# Variants of a minibinder against a UspA-related protein

The target is the universal stress protein UspA related nucleotide-binding protein from Lactobacillaceae.

Target sequence: MVTEDDLTIESMHYNRLLLAVDDDDDDSSRKALNYACTVAKIYDIPLGIVSVLETGDLNIFQSLTPDDVDAARETLAKDLNTYVEKATAFGVQNAQPIVAEGRPAAAILDEVIPAFKPDLVIMGSHVRRGRLRLGHVASEVARDASVSVIIVR

Starting binder sequence: SDYIRIPPSTPENLLRRVEDLFEDFEKYREELVEELREEGLSEEEVKEVVDELRKEFYKLLRELIERFLQ

This is the structural model for those sequences.
């Protein structure tokens, strides 16, 4: 039970944001981007925008070939830089594109969060065209992350 | 251009990737066998193609694992 001295409301905001995106352009993804950029602008805090390169985007032999993976990574990075350009034009002072590799939830939980050290992860909740990566990924990240997570609907 | 690259670094992520690669290889092999039969290759010719494909897969997979461990 909280004592009267423990019940004090103080100003609070997050200090380092991670937005996870894919190449889907649906309502929840656009709202997640808008929200992350709004918060990053208002509080003038870093925003990492991460996308995960999956082996499913390449055939099996391409995915094992470093040059082919490098080319796929560069393509993903170009798409991600579009998000950064729009965030910067909106007024985000420190937007950084991040490319990770592997299974999306595992890469975010086990690699990106420890390396980038966000205190808030922001994700869309919905995947169009039968892609369940962010929907399934979002629930797995929200369940297992040691940091705060906002799932935007 | 400029981006932060965060590659897989944990053994658990390597193992998951290896599992996924074996599943993907089996799907690729099944599709290739079907295609080769439709092109008229004999079962012996199909086996020879598949055997060479499997050798290349194992070679590339070993190289992947070696790069991770270095």
């Amino acid at each position: 039970m909280v004592t009267e001295d423990d019940l004090t409301i103080e100003s609070m905001h997050y200090n380092r944001l991670l937005l996870a995106v894919d190449d889907d352009d649906d309502d929840s993804s656009r709202k997640a981007l808008n929200y992350a950029c709004t918060v990053a602008k208002i509080y003038d805090i870093p925003l990492g925008i991460v996308s995960v390169l999956e082996t499913g985007d390449l055939n099996i032999f391409q995915s094992l070939t470093p040059d082919d993976v490098d080319a796929a990574r560069e393509t993903l990075a170009k798409d991600l830089n579009t998000y950064v350009e729009k965030a910067t034009a909106f007024g985000v002072q420190n937007a950084q594109p991040i490319v990770a590799e592997g299974r999306p939830a595992a890469a975010i939980l086990d690699e990106v969060i420890p390396a980038f050290k966000p205190d808030l992860v922001i994700m869309g909740s919905h995947v169009r065209r039968g892609r369940l990566r962010l929907g399934h990924v979002a629930s797995e990240v929200a369940r297992d992350a040691s940091v705060s997570v906002i799932i935007v609907r | 251009s400029d981006y932060i690259r965060i590659p897989p670094s944990t053994p658990e992520n390597l193992l998951r990737r290896v599992e996924d690669l074996f599943e993907d290889f089996e799907k690729y092999r099944e599709e290739l066998v079907e295609e080769l039969r439709e092109e008229g290759l004999s079962e012996e010719e199909v086996k020879e193609v598949v055997d060479e494909l499997r050798k290349e897969f194992y070679k590339l997979l070993r190289e992947l694992i070696e790069r991770f461990l270095q």

All structures and effects on binding described here are computed rather than measured.

## The binder's strand and the contacts around target Phe61

The first variant puts arginine in place of binder Tyr3 and valine in place of Arg5. In the starting design, the initial baseline, Tyr3 lies against target Arg73, Ala77, Pro97 and Val99 and hydrogen-bonds to Glu74. Arg5 touches target Arg73 and forms a salt bridge with Glu101. The pair is predicted to weaken binding greatly, and no reliable complex emerges. Exchanging an aromatic ring for a positive charge near target Arg73 may contribute, though neither change is tested alone.

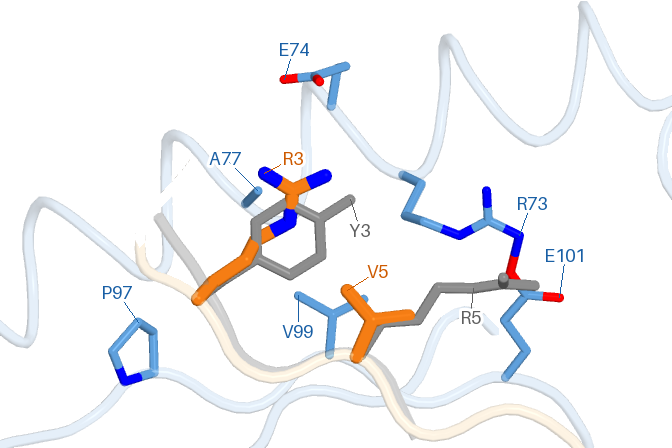
Arginine in place of binder Tyr3 and valine in place of Arg5, with old side chains gray, new ones orange and target residues, including Arg73, Glu74 and Glu101, blue. Throughout, dashed lines are the polar contacts of just the one model drawn; the text goes by what most predictions agree on, which may be fewer bonds.

Methionine in place of binder Phe25 is combined with histidine in place of Leu53. Both original residues, one on each helix, rest against target Phe61. Predicted binding is much weaker, and the binder cannot be placed with confidence. Losing a rigid ring and adding polarity may together disrupt the surface that receives Phe61.

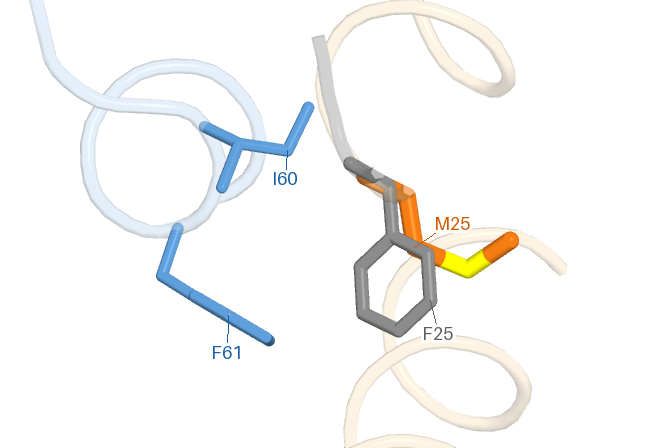
Methionine in place of binder Phe25 near target Ile60 and Phe61, with the variant laid onto the baseline pose.

The next variant has tryptophan in place of binder Ile6. This strand residue nestles among target Ile98, Glu111, Val112 and Ala115 while its backbone pairs with Val99. The change is predicted to weaken binding sharply, leaving no trustworthy bound arrangement. The indole is probably too large for the pocket and may prevent the strands from pairing.

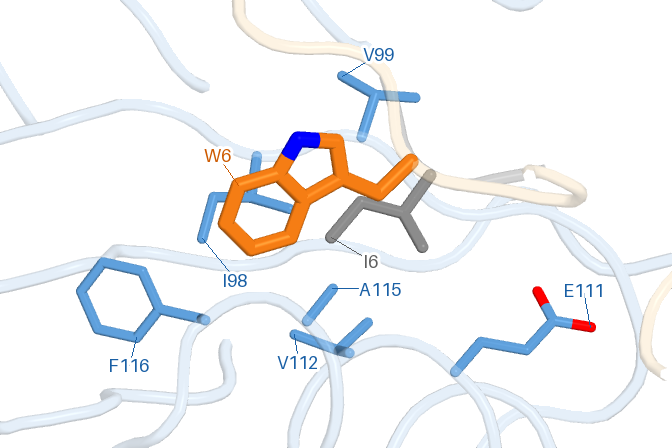
Tryptophan in place of binder Ile6, among target Ile98, Val99, Glu111, Val112, Ala115 and Phe116.

Leucine in place of binder Arg5 comes with phenylalanine in place of binder Leu64. Arg5 pairs with target Glu101 but sits near the like-charged Arg73, and Leu64, on the second helix, touches the target's own Leu64. This variant is predicted to strengthen binding and becomes the baseline. Leu5 meets target Arg73 and Val99, while Phe64 stays against target Leu64, whose backbone gains a hydrogen bond from binder Arg67. Binder Tyr3 loses its contacts with target Arg73 and Glu74, and binder Arg17 its bond to target Ser63. Reduced repulsion or fuller nonpolar packing could account for the gain.

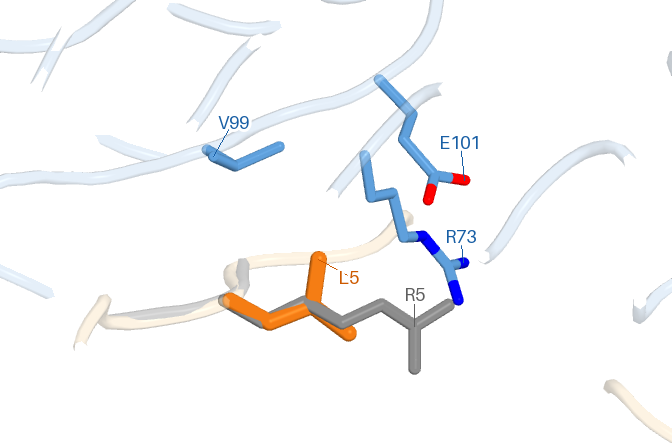
Leucine in place of binder Arg5, beside target Arg73, Val99 and Glu101.

## The binder's loops, strand and helical face

Asparagine in place of binder Pro8 is paired with tryptophan in place of Phe25. The loop proline contacts target Glu101, and the phenylalanine contacts target Phe61. Predicted binding is essentially unchanged, so the baseline stays. Both new side chains only graze the target, and binder Ser9 loses its hydrogen bonds to target Glu111, which suggests that those bonds are dispensable.

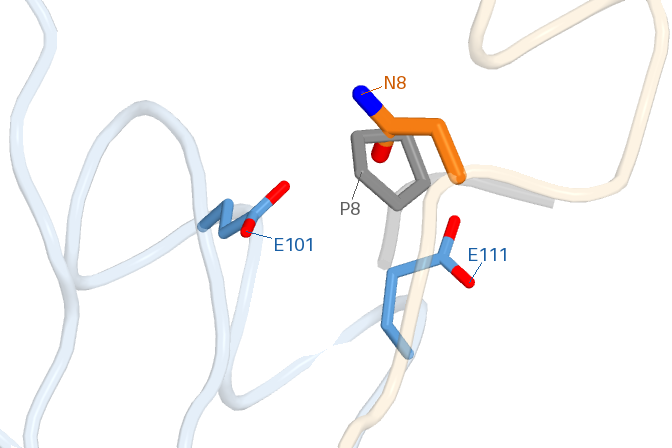
Asparagine in place of binder Pro8, near target Glu101 and Glu111.

Another variant carries asparagine in place of binder Asp2 and phenylalanine in place of Leu21. Asp2 skims target Asn81 and Pro97, while Leu21, on the first helix, lies against target Ile60 and Leu64. Together the changes are predicted to strengthen binding, and both are carried forward. The new residues keep the same partners, so the contacts do not explain the result, although a larger ring might cover the nonpolar patch more fully.

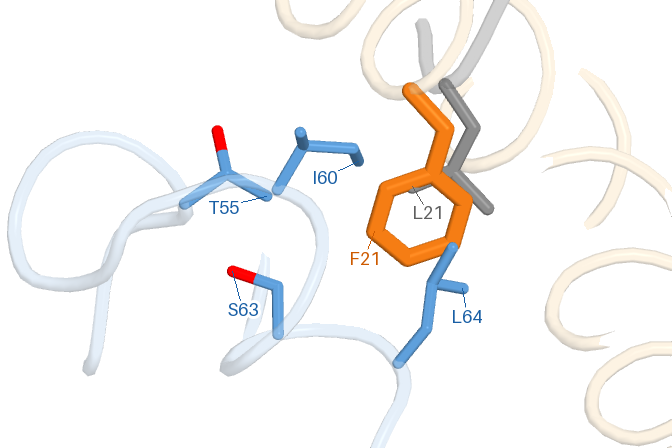
Phenylalanine in place of binder Leu21, with target Thr55, Ile60, Ser63 and Leu64.

Glycine in place of binder Pro7 alters the loop just after the strand, where the proline only brushes target Glu111. The change is predicted to strengthen binding and joins the baseline. Gly7 itself makes little contact, but binder Glu23 and Asp24 gain salt bridges to target Arg103, and binder Arg17 settles against target Glu101. Binder Pro8 leaves Glu101, and Ser9 gives up its bonds to target Glu111. A more flexible loop plausibly lets the first helix seat better.

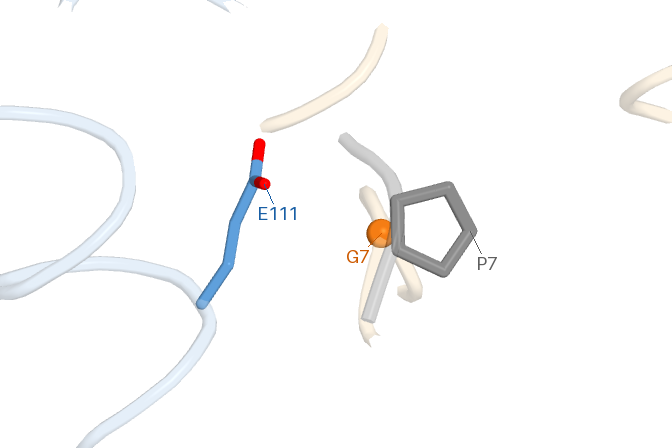
Glycine in place of binder Pro7, next to target Glu111.

Arginine in place of binder Leu5, a return to the starting residue, accompanies lysine in place of Leu53. Leu5 touches target Arg73 and Val99, and Leu53 touches target Phe61. Stronger binding is predicted, making this the new baseline. Arg5 recovers its salt bridge to target Glu101, and Lys53 still meets Phe61, presumably through its hydrocarbon stem, though binder Phe57 no longer does. Binder Arg17 adds a bond to the backbone of target Glu101 and a salt bridge to Glu111. The added charge pairing may help, but the two changes cannot be separated.

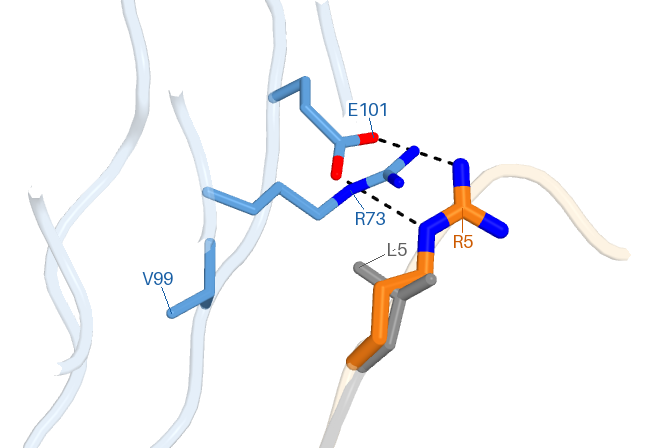
Arginine in place of binder Leu5, beside target Arg73, Val99 and Glu101.

## The binder's N-terminus and the region around target Arg103

Tyrosine in place of binder Ser1 is tried with glutamine in place of Asp20. The Ser1 backbone hydrogen-bonds to target Glu74, and Asp20, on the first helix, rests against target Arg103. The combination is predicted to weaken binding markedly. Tyr1 lies along target Ala77, Lys78 and Asn81 without the Glu74 bond, and Gln20 still touches Arg103. Either the missing bond or the missing negative charge could be responsible.

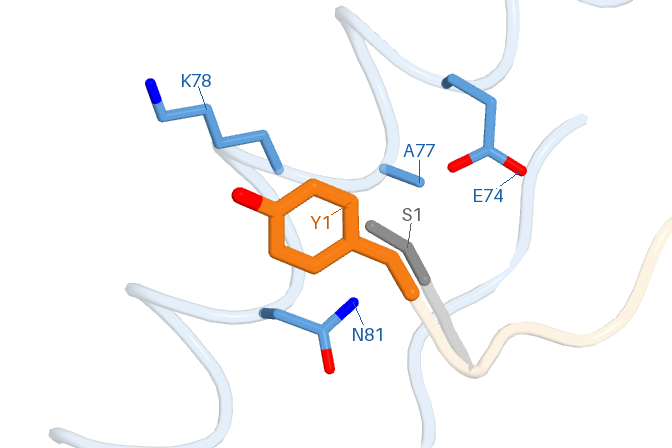
Tyrosine in place of binder Ser1, with target Glu74, Ala77, Lys78 and Asn81.

Threonine in place of binder Asp20 changes this neighbor of target Arg103 on its own. Predicted binding weakens steeply. Thr20 hardly reaches Arg103, and binder Asp24 also loses its salt bridge to that arginine. Asp20 therefore seems to help hold Arg103 against the acidic side of the helix, which a neutral, branched residue may do poorly.

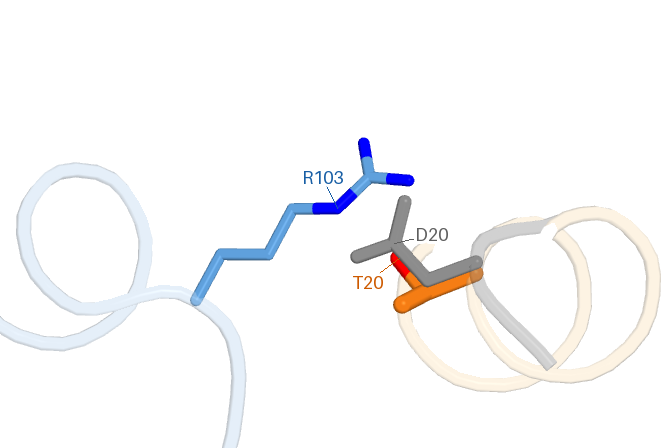
Threonine in place of binder Asp20, facing target Arg103.

The following variant has tyrosine in place of both binder Asp24 and Lys53. Asp24 hydrogen-bonds to target Thr55, touches Ile60 and pairs with Arg103, while Lys53 contacts target Phe61. These changes are predicted to weaken binding substantially. Tyr24 lies against target Thr55, Gly56 and Ile60 with neither the hydrogen bond nor the salt bridge, and Tyr53 remains on Phe61. Binder Asp20 gains a salt bridge to Arg103. The new contacts may be poor substitutes for those of Asp24, though Tyr53 could share the cost.

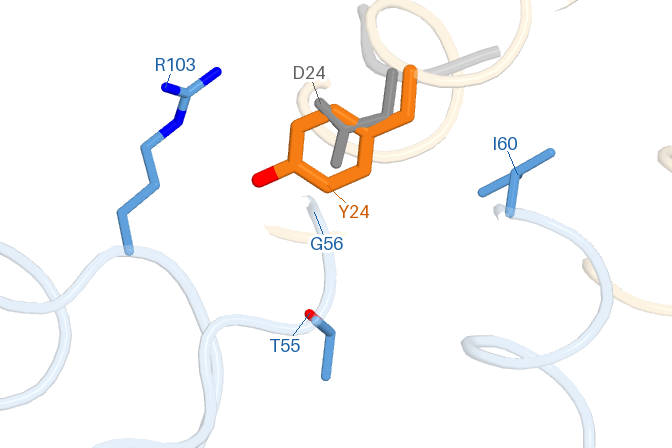
Tyrosine in place of binder Asp24, with target Thr55, Gly56, Ile60 and Arg103.

## The flanks of the binder's helices

Tryptophan in place of binder Glu56 enlarges a second-helix residue that leans on target Phe61. Far weaker binding is predicted. Trp56 bonds to the backbone of target Ile60 and reaches Leu64, Thr65, Pro66 and Val69. However, binder Phe21 leaves target Ile60 and Leu64 for Thr55, and binder Asp24 also loses Ile60. The bulky ring appears to win its contacts by displacing the central nonpolar packing.

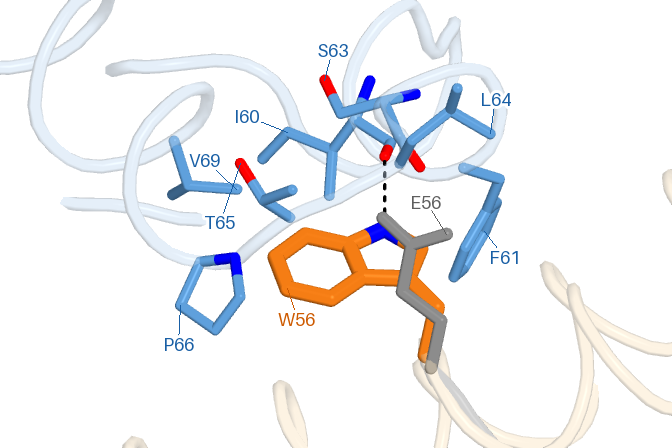
Tryptophan in place of binder Glu56 near target Ile60, Phe61, Leu64, Thr65, Pro66 and Val69, with the baseline binder laid onto the new pose.

Glutamate in place of binder Asp20 comes with methionine in place of binder Leu61. Asp20 sits against target Arg103, whereas Leu61 scarcely reaches target Leu64. The pair is predicted to leave binding about level and is not kept. Glu20 stays on Arg103 and adds a hydrogen bond through its own backbone, Met61 remains peripheral, and binder Phe25 loses target Phe61. Set beside the glutamine and threonine variants, this suggests that negative charge matters more than length at position 20.

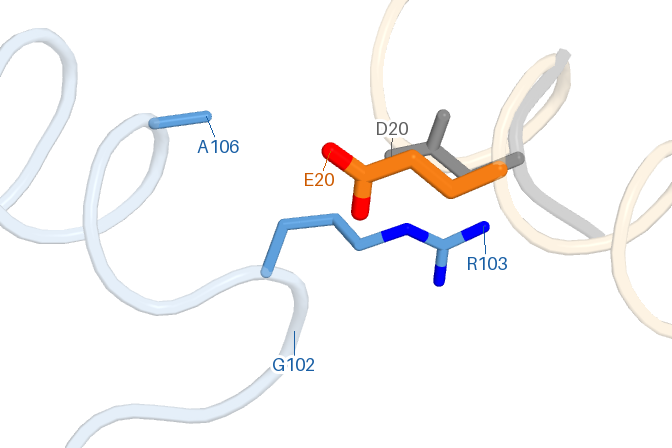
Glutamate in place of binder Asp20, with target Gly102, Arg103 and Ala106.

Glycine in place of binder Asn13 falls early in the first helix, where the asparagine hydrogen-bonds to the backbone of target Asp110. This single change is predicted to weaken binding severely. Gly13 lacks that bond and only grazes target Glu111, although binder Asp20 gains a salt bridge to target Arg103. The lost anchor is a likely cause, perhaps compounded by glycine's tendency to loosen helices.

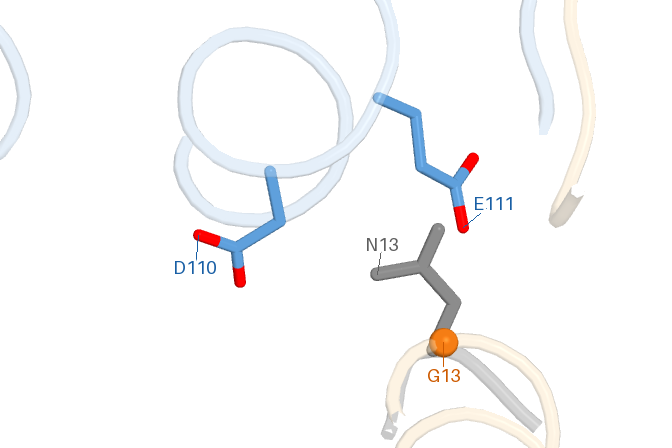
Glycine in place of binder Asn13, near target Asp110 and Glu111.

Lysine in place of binder Leu60 is combined with tyrosine in place of Phe68. Leu60, on the second helix, contacts target Phe61 and Leu64, while Phe68 has no consistent partner on the target. The variant is predicted to weaken binding. Lys60 keeps the leucine's partners and hydrogen-bonds to target Thr65, Tyr68 makes no lasting contact, and binder Arg17 loses its salt bridge to target Glu111. Placing a charge beside nonpolar residues may cost more than the new bond returns, though an effect of Tyr68 cannot be excluded.

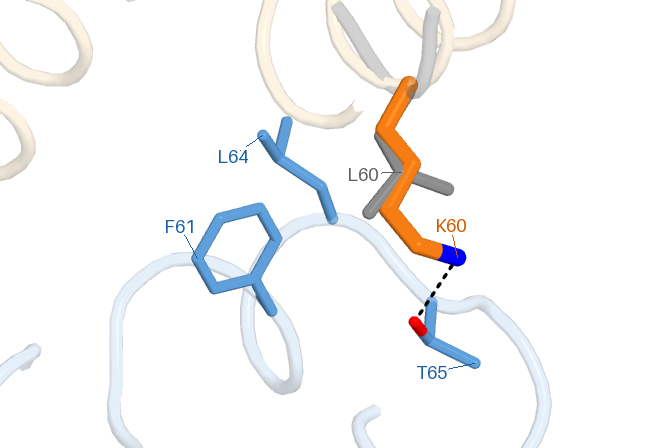
Lysine in place of binder Leu60, with target Phe61, Leu64 and Thr65.

## The contacts at target Thr55 and Glu74

Serine in place of binder Asp24 shortens the residue that links target Thr55, Ile60 and Arg103. Binding is predicted to weaken greatly. Ser24 retains only the Ile60 contact, binder Asp20 pairs with Arg103, and binder Arg17 moves its salt bridge from target Glu111 to Glu101. With no second change present, the result points to a need for the aspartate's carboxylate.

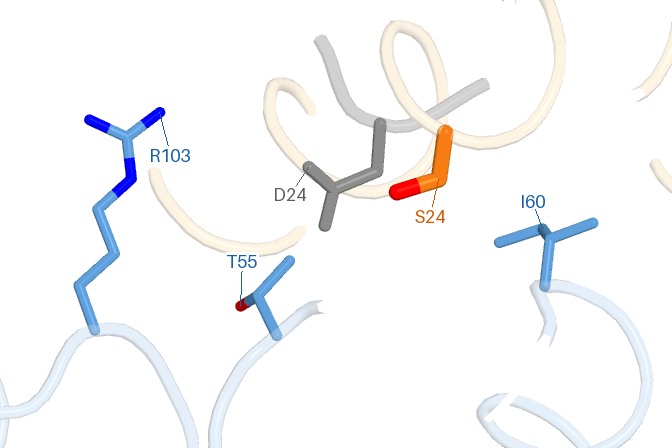
Serine in place of binder Asp24, with target Thr55, Ile60 and Arg103.

Asparagine is introduced in place of both binder Ser1 and Asp24. Ser1 bonds through its backbone to target Glu74, and Asp24 engages target Thr55, Ile60 and Arg103. The prediction is for much weaker binding. Asn1 merely brushes target Asn81, while Asn24 keeps the Thr55 bond but loses Ile60 and Arg103. Binder Arg17 also loses its bonds to target Glu101 and Glu111. Asparagine is close to aspartate in shape, so a need for charge would fit this and the other changes at position 24, although Asn1 may contribute.

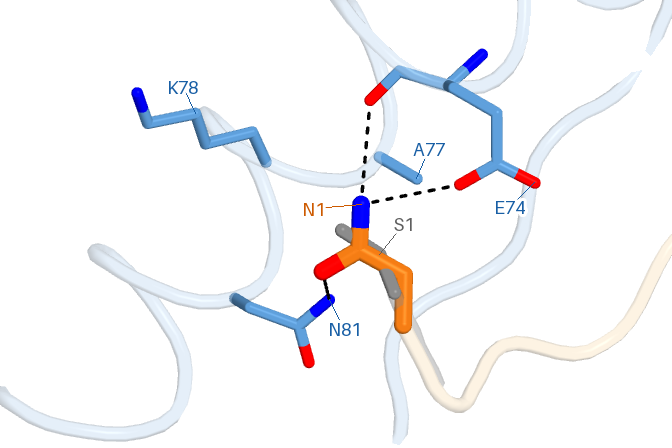
Asparagine in place of binder Ser1, with target Glu74, Ala77, Lys78 and Asn81.

## The whole interface

The best design overall is the baseline formed by restoring Arg5 and adding Lys53. It differs from the start by Asn2, Gly7, Phe21, Lys53 and Phe64, and is predicted to bind far more strongly, through a confidently modelled interface.

Final binder sequence: SNYIRIGPSTPENLLRRVEDFFEDFEKYREELVEELREEGLSEEEVKEVVDEKRKEFYKLLREFIERFLQ

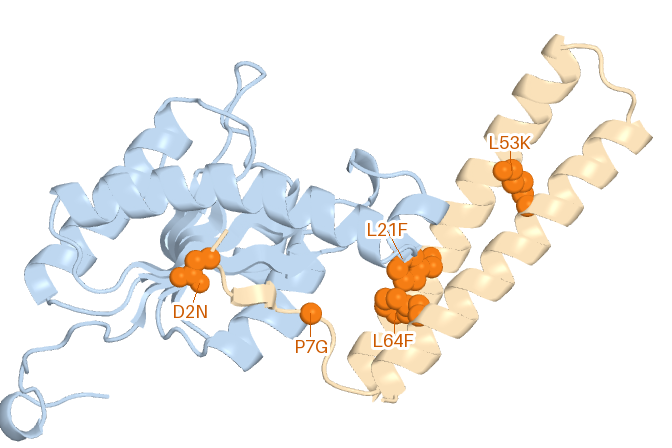
The final complex, with the target pale blue, the binder pale orange and the side chains that differ from the start as orange spheres.

The predictions favor a binder strand whose Ile4 and Ile6 pair with the target backbone at Pro97 and Val99. Position 6 appears to need a compact nonpolar side chain. Tyr3 and Arg5 accompany these residues in the best design, though leucine at position 5 also occurs in a favorable variant.

Around target Ile60, Phe61 and Leu64, they favor a largely nonpolar face made of binder Phe21, Phe25, Tyr28, Phe57, Leu60 and Phe64, with Lys53 and Glu56 alongside. Most changes here come in pairs, so individual preferences are less certain.

The preferred polar contacts are specific: an acidic residue at binder position 20 and aspartate at 24 facing target Arg103, and asparagine at 13 for the backbone of target Asp110. Binder Arg16 and Arg17 complement target Asp110 and Glu111, and glycine is favored over proline at loop position 7.

The predictions argue against tryptophan at binder positions 6 and 56, neutral residues at 20 and 24, and glycine at 13. More tentatively, they disfavor a positive charge at 3 or 60.